The starting design is an antibody Fv modelled against a bacterial deazaflavin-dependent oxidoreductase of the nitroreductase family.

Target: MRMTNQTIHQHTGDDFCYLTTTGRVTGRPHEIEIWFALHENMLYMLSGGREKSDWVKNLQKNPQVRVRFGGETLQGHARIVTDEGEDALARRIVVAKYQPRGTDDLTEWGRTSLAVAVDMAG

Starting design: VH: EVQLVESGGGLVQPGGSLRLSCAASGFTISDYYIHWVRQAPGKGLEWVASIKASGSFTSYADSVKGRFTISADTSKNTAYLQMNSLRAEDTAVYYCARSDEVPSDSGGRQYVIFYWGQGTLVTVSS VL: DIQMTQSPSSLSASVGDRVTITCRASQSVANYLAWYQQKPGKAPKLLIYSASNLQSGVPSRFSGSRSGTDFTLTISSLQPEDFATYYCQQNFRYYTFGQGTKVEIK

Predicted structure:
Amino acid sequence: MRMTNQTIHQHTGDDFCYLTTTGRVTGRPHEIEIWFALHENMLYMLSGGREKSDWVKNLQKNPQVRVRFGGETLQGHARIVTDEGEDALARRIVVAKYQPRGTDDLTEWGRTSLAVAVDMAG
Amino acid sequence: EVQLVESGGGLVQPGGSLRLSCAASGFTISDYYIHWVRQAPGKGLEWVASIKASGSFTSYADSVKGRFTISADTSKNTAYLQMNSLRAEDTAVYYCARSDEVPSDSGGRQYVIFYWGQGTLVTVSS
Amino acid sequence: DIQMTQSPSSLSASVGDRVTITCRASQSVANYLAWYQQKPGKAPKLLIYSASNLQSGVPSRFSGSRSGTDFTLTISSLQPEDFATYYCQQNFRYYTFGQGTKVEIK
Repeated sequence: MRMTNQTIHQHTGDDFCYLTTTGRVTGRPHEIEIWFALHENMLYMLSGGREKSDWVKNLQKNPQVRVRFGGETLQGHARIVTDEGEDALARRIVVAKYQPRGTDDLTEWGRTSLAVAVDMAG
Repeated sequence: EVQLVESGGGLVQPGGSLRLSCAASGFTISDYYIHWVRQAPGKGLEWVASIKASGSFTSYADSVKGRFTISADTSKNTAYLQMNSLRAEDTAVYYCARSDEVPSDSGGRQYVIFYWGQGTLVTVSS
Repeated sequence: DIQMTQSPSSLSASVGDRVTITCRASQSVANYLAWYQQKPGKAPKLLIYSASNLQSGVPSRFSGSRSGTDFTLTISSLQPEDFATYYCQQNFRYYTFGQGTKVEIK
């Protein structure tokens, strides 16, 4: 799995990755297209709906997830970010990636969203 | 009732200037993004500019950068498009529009234009 | 820049026909795609947002679908009031409209 770091960093500039969580009610896979940023072997995402988002509820029940970049799929372990420094990092790099791409001011969204990490080395 | 009423269109010579107004009613513009979208006669729609109407964040299409300025006066509930150095290809009906955020299951955001004004015609001709 | 290529440019169809209009994005826009109807002399009207969500008040004969970067607007049974020009629009990176599809009723 150490070699997966080189593979995923080719995708740092991708607009979307594809996160598959296990449906908390159905047990079925649910894939979504999602904004993300990469730092080392961690994938970071923000949830504007916080814990109310279905993908967050799913990963809280089953933290084993899959992440697809282009045609390549990796297994990962998802968690809500609780460390203050990691939380600040996650918000900063996601906003920095997406703020220059559109017409939306992401400042407040970045401040108030829930940060979620996926450890793809583990 | 959400309404957007454009005014200020007219005939202007190339190189001239014109200011369009978009008077909003039924909502407070400082809470929303306001857009200008234009349509040349017999042609399609082209996005021109956007503002978070508090005045802190603006975006422009490449075709108008440096010539057009979008602004808002929240005390008058009105957005503006200042058009300088006008060219014949700027001839169009100019629509004012409001977007609203739509729900997203992803970790991103989406805004969609729901409301349009009636448009105001700008003709750039010698 | 994300370009949206619409096809066909125009079409003629009879009342009751199934009509399909296609829009292709030059790169992924996920579901950041809206469809608008514009009648002559009027402002555009939102039909569909997020690729497939029908706007309130829009007849159920309108539907939207997506396959990768290809998006489709379908009118299941064309009505006389559906004479209009239809535009797709991506709203992921700024705003880009397709060039439009004019639908004429025979």

Numbering is sequential along each chain. The antibody gathers around the target's G102 to D105 loop, which heavy-chain Y33, F57 and Y111 and light-chain Y94 and Y95 all touch. Nearby, light-chain Y32 and F92 meet target F16 and W35, while light-chain R66 and R93 form salt bridges with target E33 and D15, respectively. All structures and outcomes here are computed predictions, and none has been checked by experiment.

The first candidate changes heavy-chain F to P at position 57, in CDR-H2, where the ring lies against target Q99, T103, D104 and D105. It ranks lower than the start. Proline reaches only D105, probably because its small ring cannot span the loop as phenylalanine does.

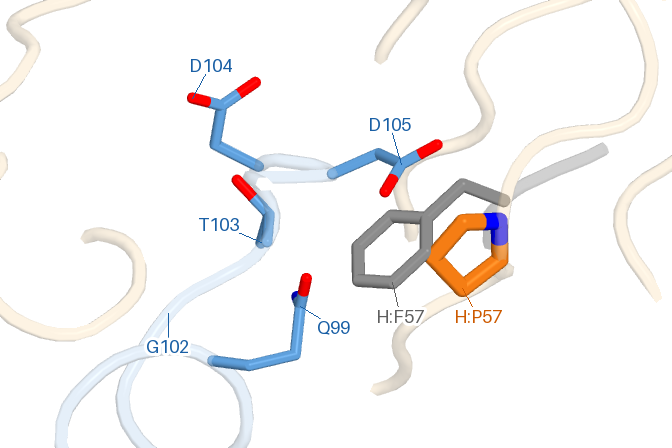
Heavy-chain F to P at position 57 near target Q99 and G102 to D105, with the old side chain gray, the new one orange and the target blue. These views use one predicted model apiece and draw its polar contacts as dashes; the text follows the consensus of the predictions, so the two can differ.

In CDR-L3, light-chain R to F at position 93 replaces an arginine that pairs with target D15 but lies near the like-charged target R101. The ranking is about level, so the edit is left behind. Phenylalanine rests on target D15, R101 and T103; packing and relief from repulsion may offset the lost salt bridge.

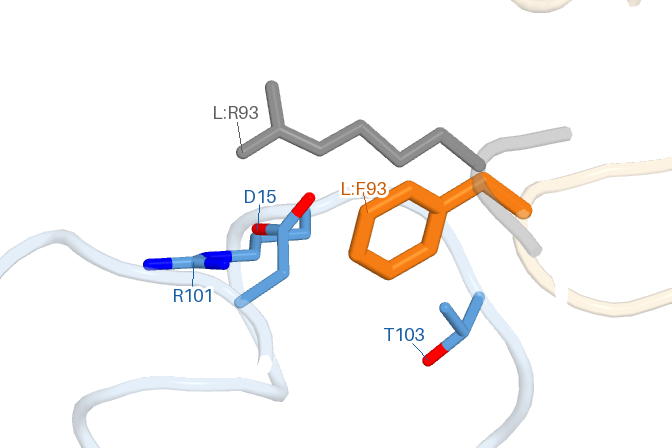
Light-chain R to F at position 93 beside target D15, R101 and T103.

Heavy-chain S to P at position 59 comes with light-chain Y to Q at position 32. The serine touches target T103, while the tyrosine contacts target F16 and hydrogen-bonds to W35. The modelled interaction is essentially unchanged, and the start remains the running best. Proline only grazes T103 and glutamine makes no lasting contact, though new hydrogen bonds to the target backbone elsewhere may compensate.

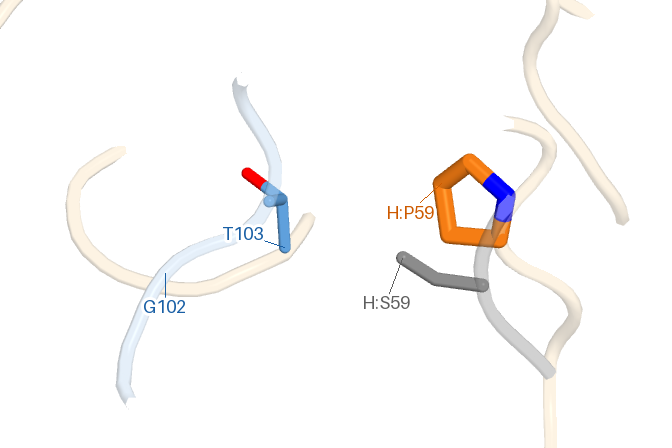
Heavy-chain S to P at position 59 near target G102 and T103.

Light-chain A to Y at position 30 alters a CDR-L1 residue that sits against target F16 and E33. This candidate ranks far lower. Tyrosine additionally reaches target D15, but light-chain Y32 loses its hydrogen bond to target W35, suggesting that the bulky ring disturbs its neighbours.

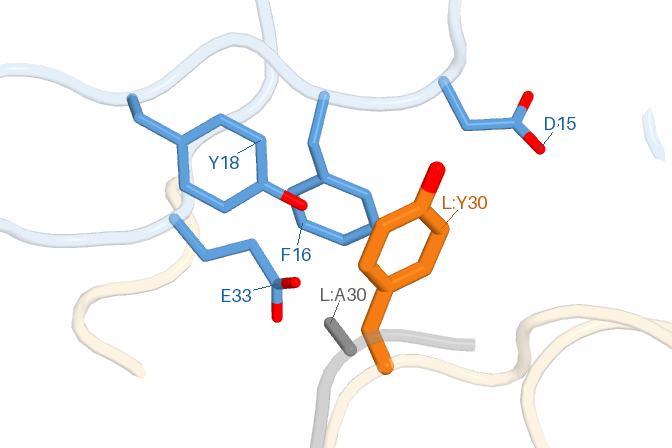
Light-chain A to Y at position 30 among target D15, F16, Y18 and E33.

Heavy-chain S to A at position 99 concerns a CDR-H3 residue with no stable target contact. The modelled interaction gets stronger, making this the running best. Alanine makes no contact either, but heavy-chain D105 now engages target S53 and W55, and heavy-chain S106 bonds to the backbone of target E33. The benefit is presumably indirect, perhaps through the shape of CDR-H3.

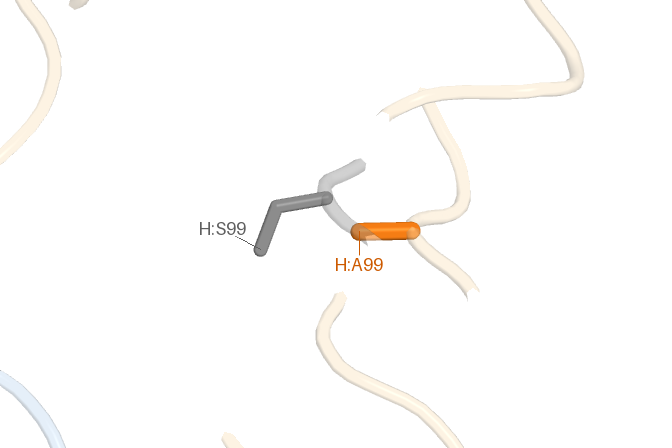
Heavy-chain S to A at position 99, with no target residue close enough to be drawn.

The next candidate combines heavy-chain G to S at position 55 with R to P at position 109. The glycine has no persistent contact, and the arginine lies along target E108 and W109. It ranks higher, and both edits are carried forward. Serine hydrogen-bonds to target D105, while proline settles against target L106 and W109. A hydroxyl suits the carboxylate and a nonpolar ring suits the hydrophobic pair, so either edit could contribute.

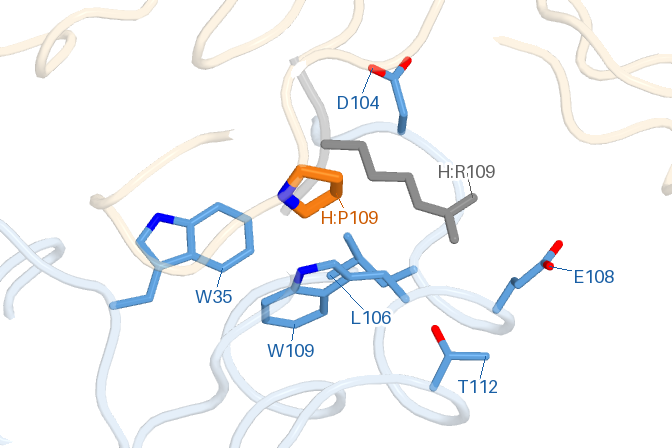
Heavy-chain R to P at position 109 near target W35, L106, E108 and W109.

Heavy-chain F to N at position 57 is joined by heavy-chain S to Y at position 106. Here the phenylalanine covers target D104 and D105, and the serine bonds to the backbones of target E33 and W35. The modelled interaction gets weaker. Asparagine retains only D105, while tyrosine keeps the W35 bond and lies on target I32 and E33. Reduced coverage at position 57 is a plausible cause, though the edits cannot be separated.

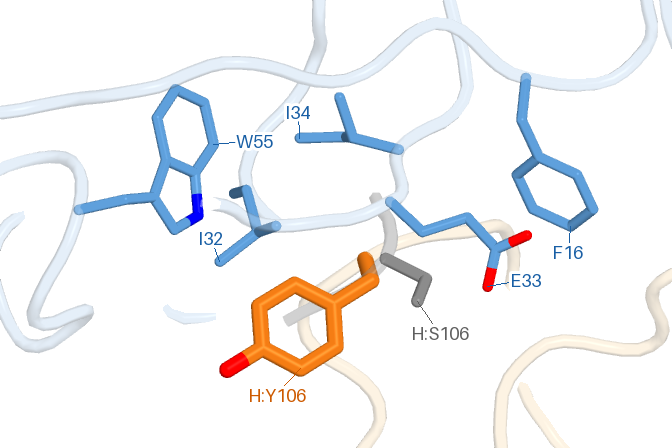
Heavy-chain S to Y at position 106 beside target I32, E33 and I34.

In CDR-L3, light-chain N to S at position 91 accompanies R to K at position 93. The asparagine has no regular target contact; the arginine pairs with target D15, touches G102 and bonds to the backbone of R101, close to its charge. The pair ranks higher and becomes the running best. Serine brushes target R101 and T103, and lysine keeps the salt bridge and packs on R101 without the close approach of like charges. That relief may help, although neither edit is tested alone.

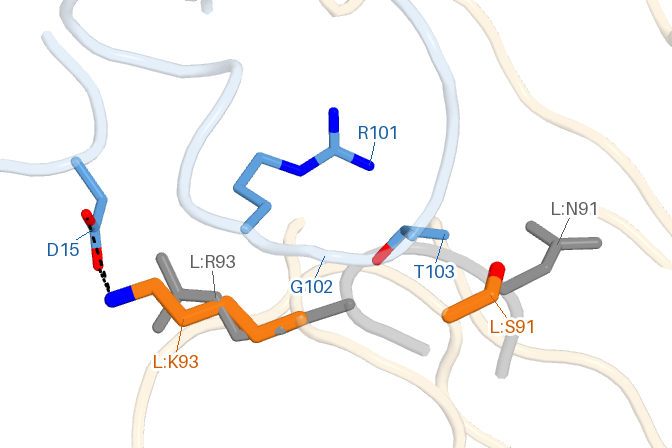
Light-chain R to K at position 93 and N to S at position 91 near target D15, R101 and T103.

Heavy-chain P to I at position 109 and Y to K at position 111 both alter CDR-H3. The proline nestles against target W35, L106 and W109, and the tyrosine against D104. The modelled interaction gets much weaker. Lysine forms a salt bridge with D104, but isoleucine holds only W109, so lost hydrophobic packing may outweigh the new charge pair.

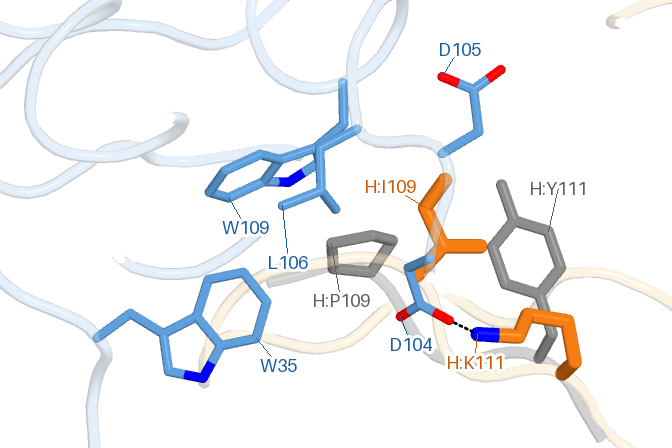
Heavy-chain P to I at position 109 and Y to K at position 111 near target W35, D104, L106 and W109.

Heavy-chain Y to K at position 111, beside target D104, is also tried with heavy-chain S to R at position 59, whose serine now bonds to the backbone of target G102. The ranking hardly moves, and neither edit is kept. Lysine both packs against D104 and pairs with it, while arginine skims target Q99 and T103. Lysine thus seems tolerable, which points toward isoleucine in the previous candidate without proving it responsible.

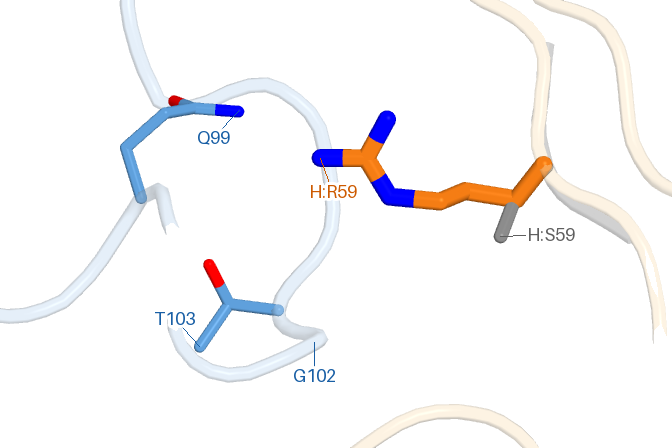
Heavy-chain S to R at position 59 near target Q99, G102 and T103.

Heavy-chain F to I at position 57 is paired with light-chain Y to N at position 94. The phenylalanine spans target T103 to D105, while the tyrosine lies over target R101 and G102 and bonds through its backbone to R101 and T103. This candidate ranks far lower. Isoleucine touches only D105 and asparagine only T103; removing both aromatic rings probably leaves the loop poorly supported.

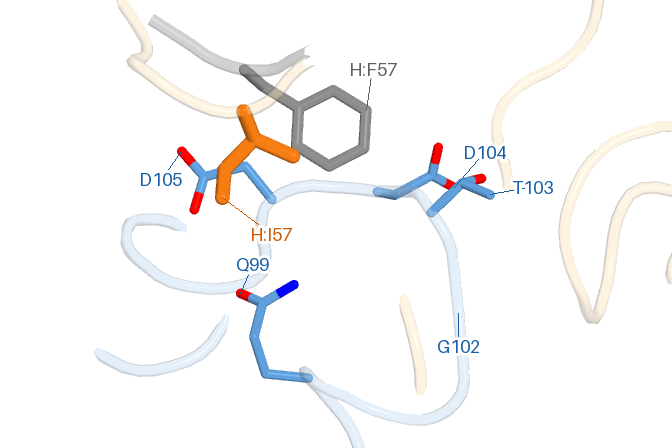
Heavy-chain F to I at position 57 near target Q99 and G102 to D105.

Another candidate makes heavy-chain S to G at position 106 and P to L at position 109. The serine shares a backbone hydrogen bond with target W35, and the proline contacts target W35, L106 and W109. The modelled interaction stays much the same, so the running best stands. Glycine loses the bond, but leucine preserves the proline's contacts, suggesting that it can serve the same hydrophobic patch.

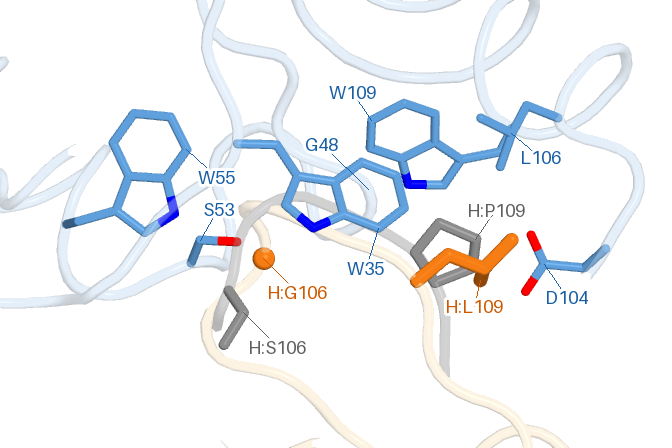
Heavy-chain P to L at position 109 and S to G at position 106 near target W35, L106 and W109.

Heavy-chain F to Y at position 57 comes with light-chain S to N at position 91, a reversion. The phenylalanine covers target T103 to D105, and the serine lightly touches target R101 and T103. The result ranks lower. Tyrosine gains a hydrogen bond to target Q99 but leaves T103, asparagine makes no lasting contact, and light-chain F92 loses its hold on target Y98 and its bond to R101. Either edit might unsettle the fit.

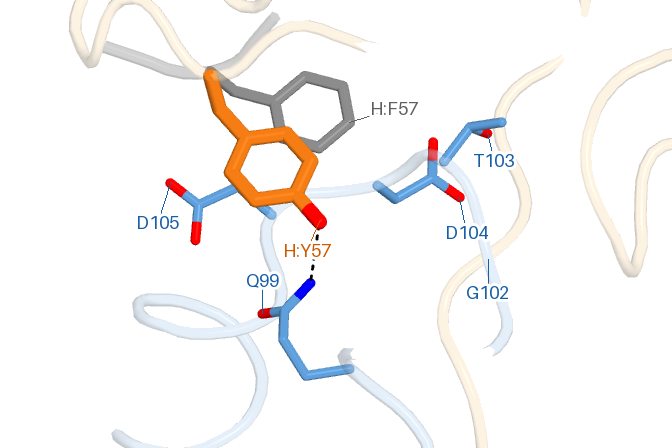
Heavy-chain F to Y at position 57 near target Q99 and G102 to D105.

Heavy-chain S to R at position 106 is combined with P to L at position 109, replacing the serine bonded to target W35 and the proline against W35, L106 and W109. The modelled interaction gets far weaker. Arginine touches only target I32, leucine keeps L106 and W109 but not W35, and light-chain Y32 also loses W35. Since the same leucine is tolerated alongside glycine, arginine is the likely cause, perhaps because its long, charged side chain displaces the loops around W35.

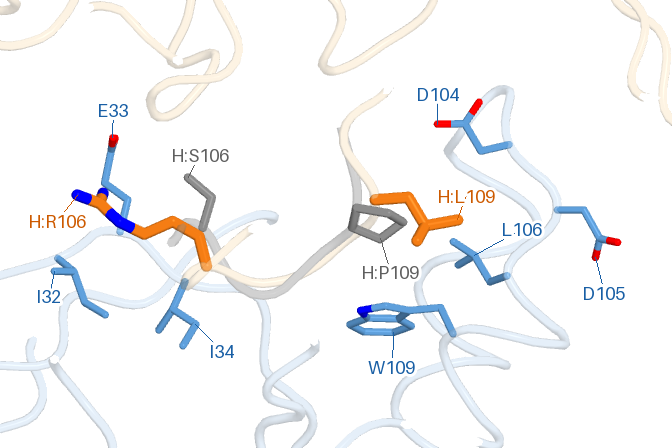
Heavy-chain P to L at position 109 and S to R at position 106 near target I32, E33, L106 and W109.

The best design overall carries heavy-chain S55, A99 and P109 with light-chain S91 and K93. It ranks far higher than the start, and its interface is predicted with confidence.

Final design: VH: EVQLVESGGGLVQPGGSLRLSCAASGFTISDYYIHWVRQAPGKGLEWVASIKASSSFTSYADSVKGRFTISADTSKNTAYLQMNSLRAEDTAVYYCARADEVPSDSGGPQYVIFYWGQGTLVTVSS VL: DIQMTQSPSSLSASVGDRVTITCRASQSVANYLAWYQQKPGKAPKLLIYSASNLQSGVPSRFSGSRSGTDFTLTISSLQPEDFATYYCQQSFKYYTFGQGTKVEIK

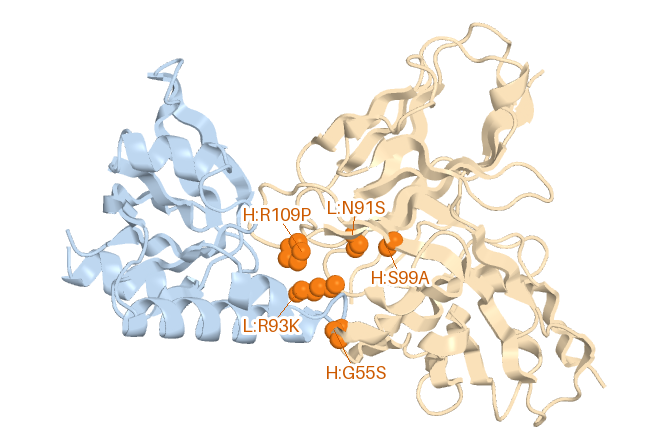
The final complex, with the target pale blue, the binder pale orange and side chains that differ from the start as orange spheres.

The predictions favor aromatic cover for the target's R101 to D105 stretch, supplied by heavy-chain Y33, F57 and Y111 and light-chain F92, Y94 and Y95, with backbone hydrogen bonds from CDR-L3. Every candidate replacing heavy-chain F57 ranks lower, although only proline is tried alone. Target W35, L106 and W109 suit proline, or possibly leucine, at heavy-chain position 109. On the acidic side, light-chain K93 pairs with target D15 and light-chain R66 with target E33, though the D15 bridge appears replaceable by packing.

Small residues are favored at light-chain positions 30 and 91 and heavy-chain positions 55, 99 and 106, with the evidence for 55 and 91 resting on paired edits. The predictions argue against a bulky ring at light-chain position 30, arginine at heavy-chain position 106, and trading established packing for a single new polar contact.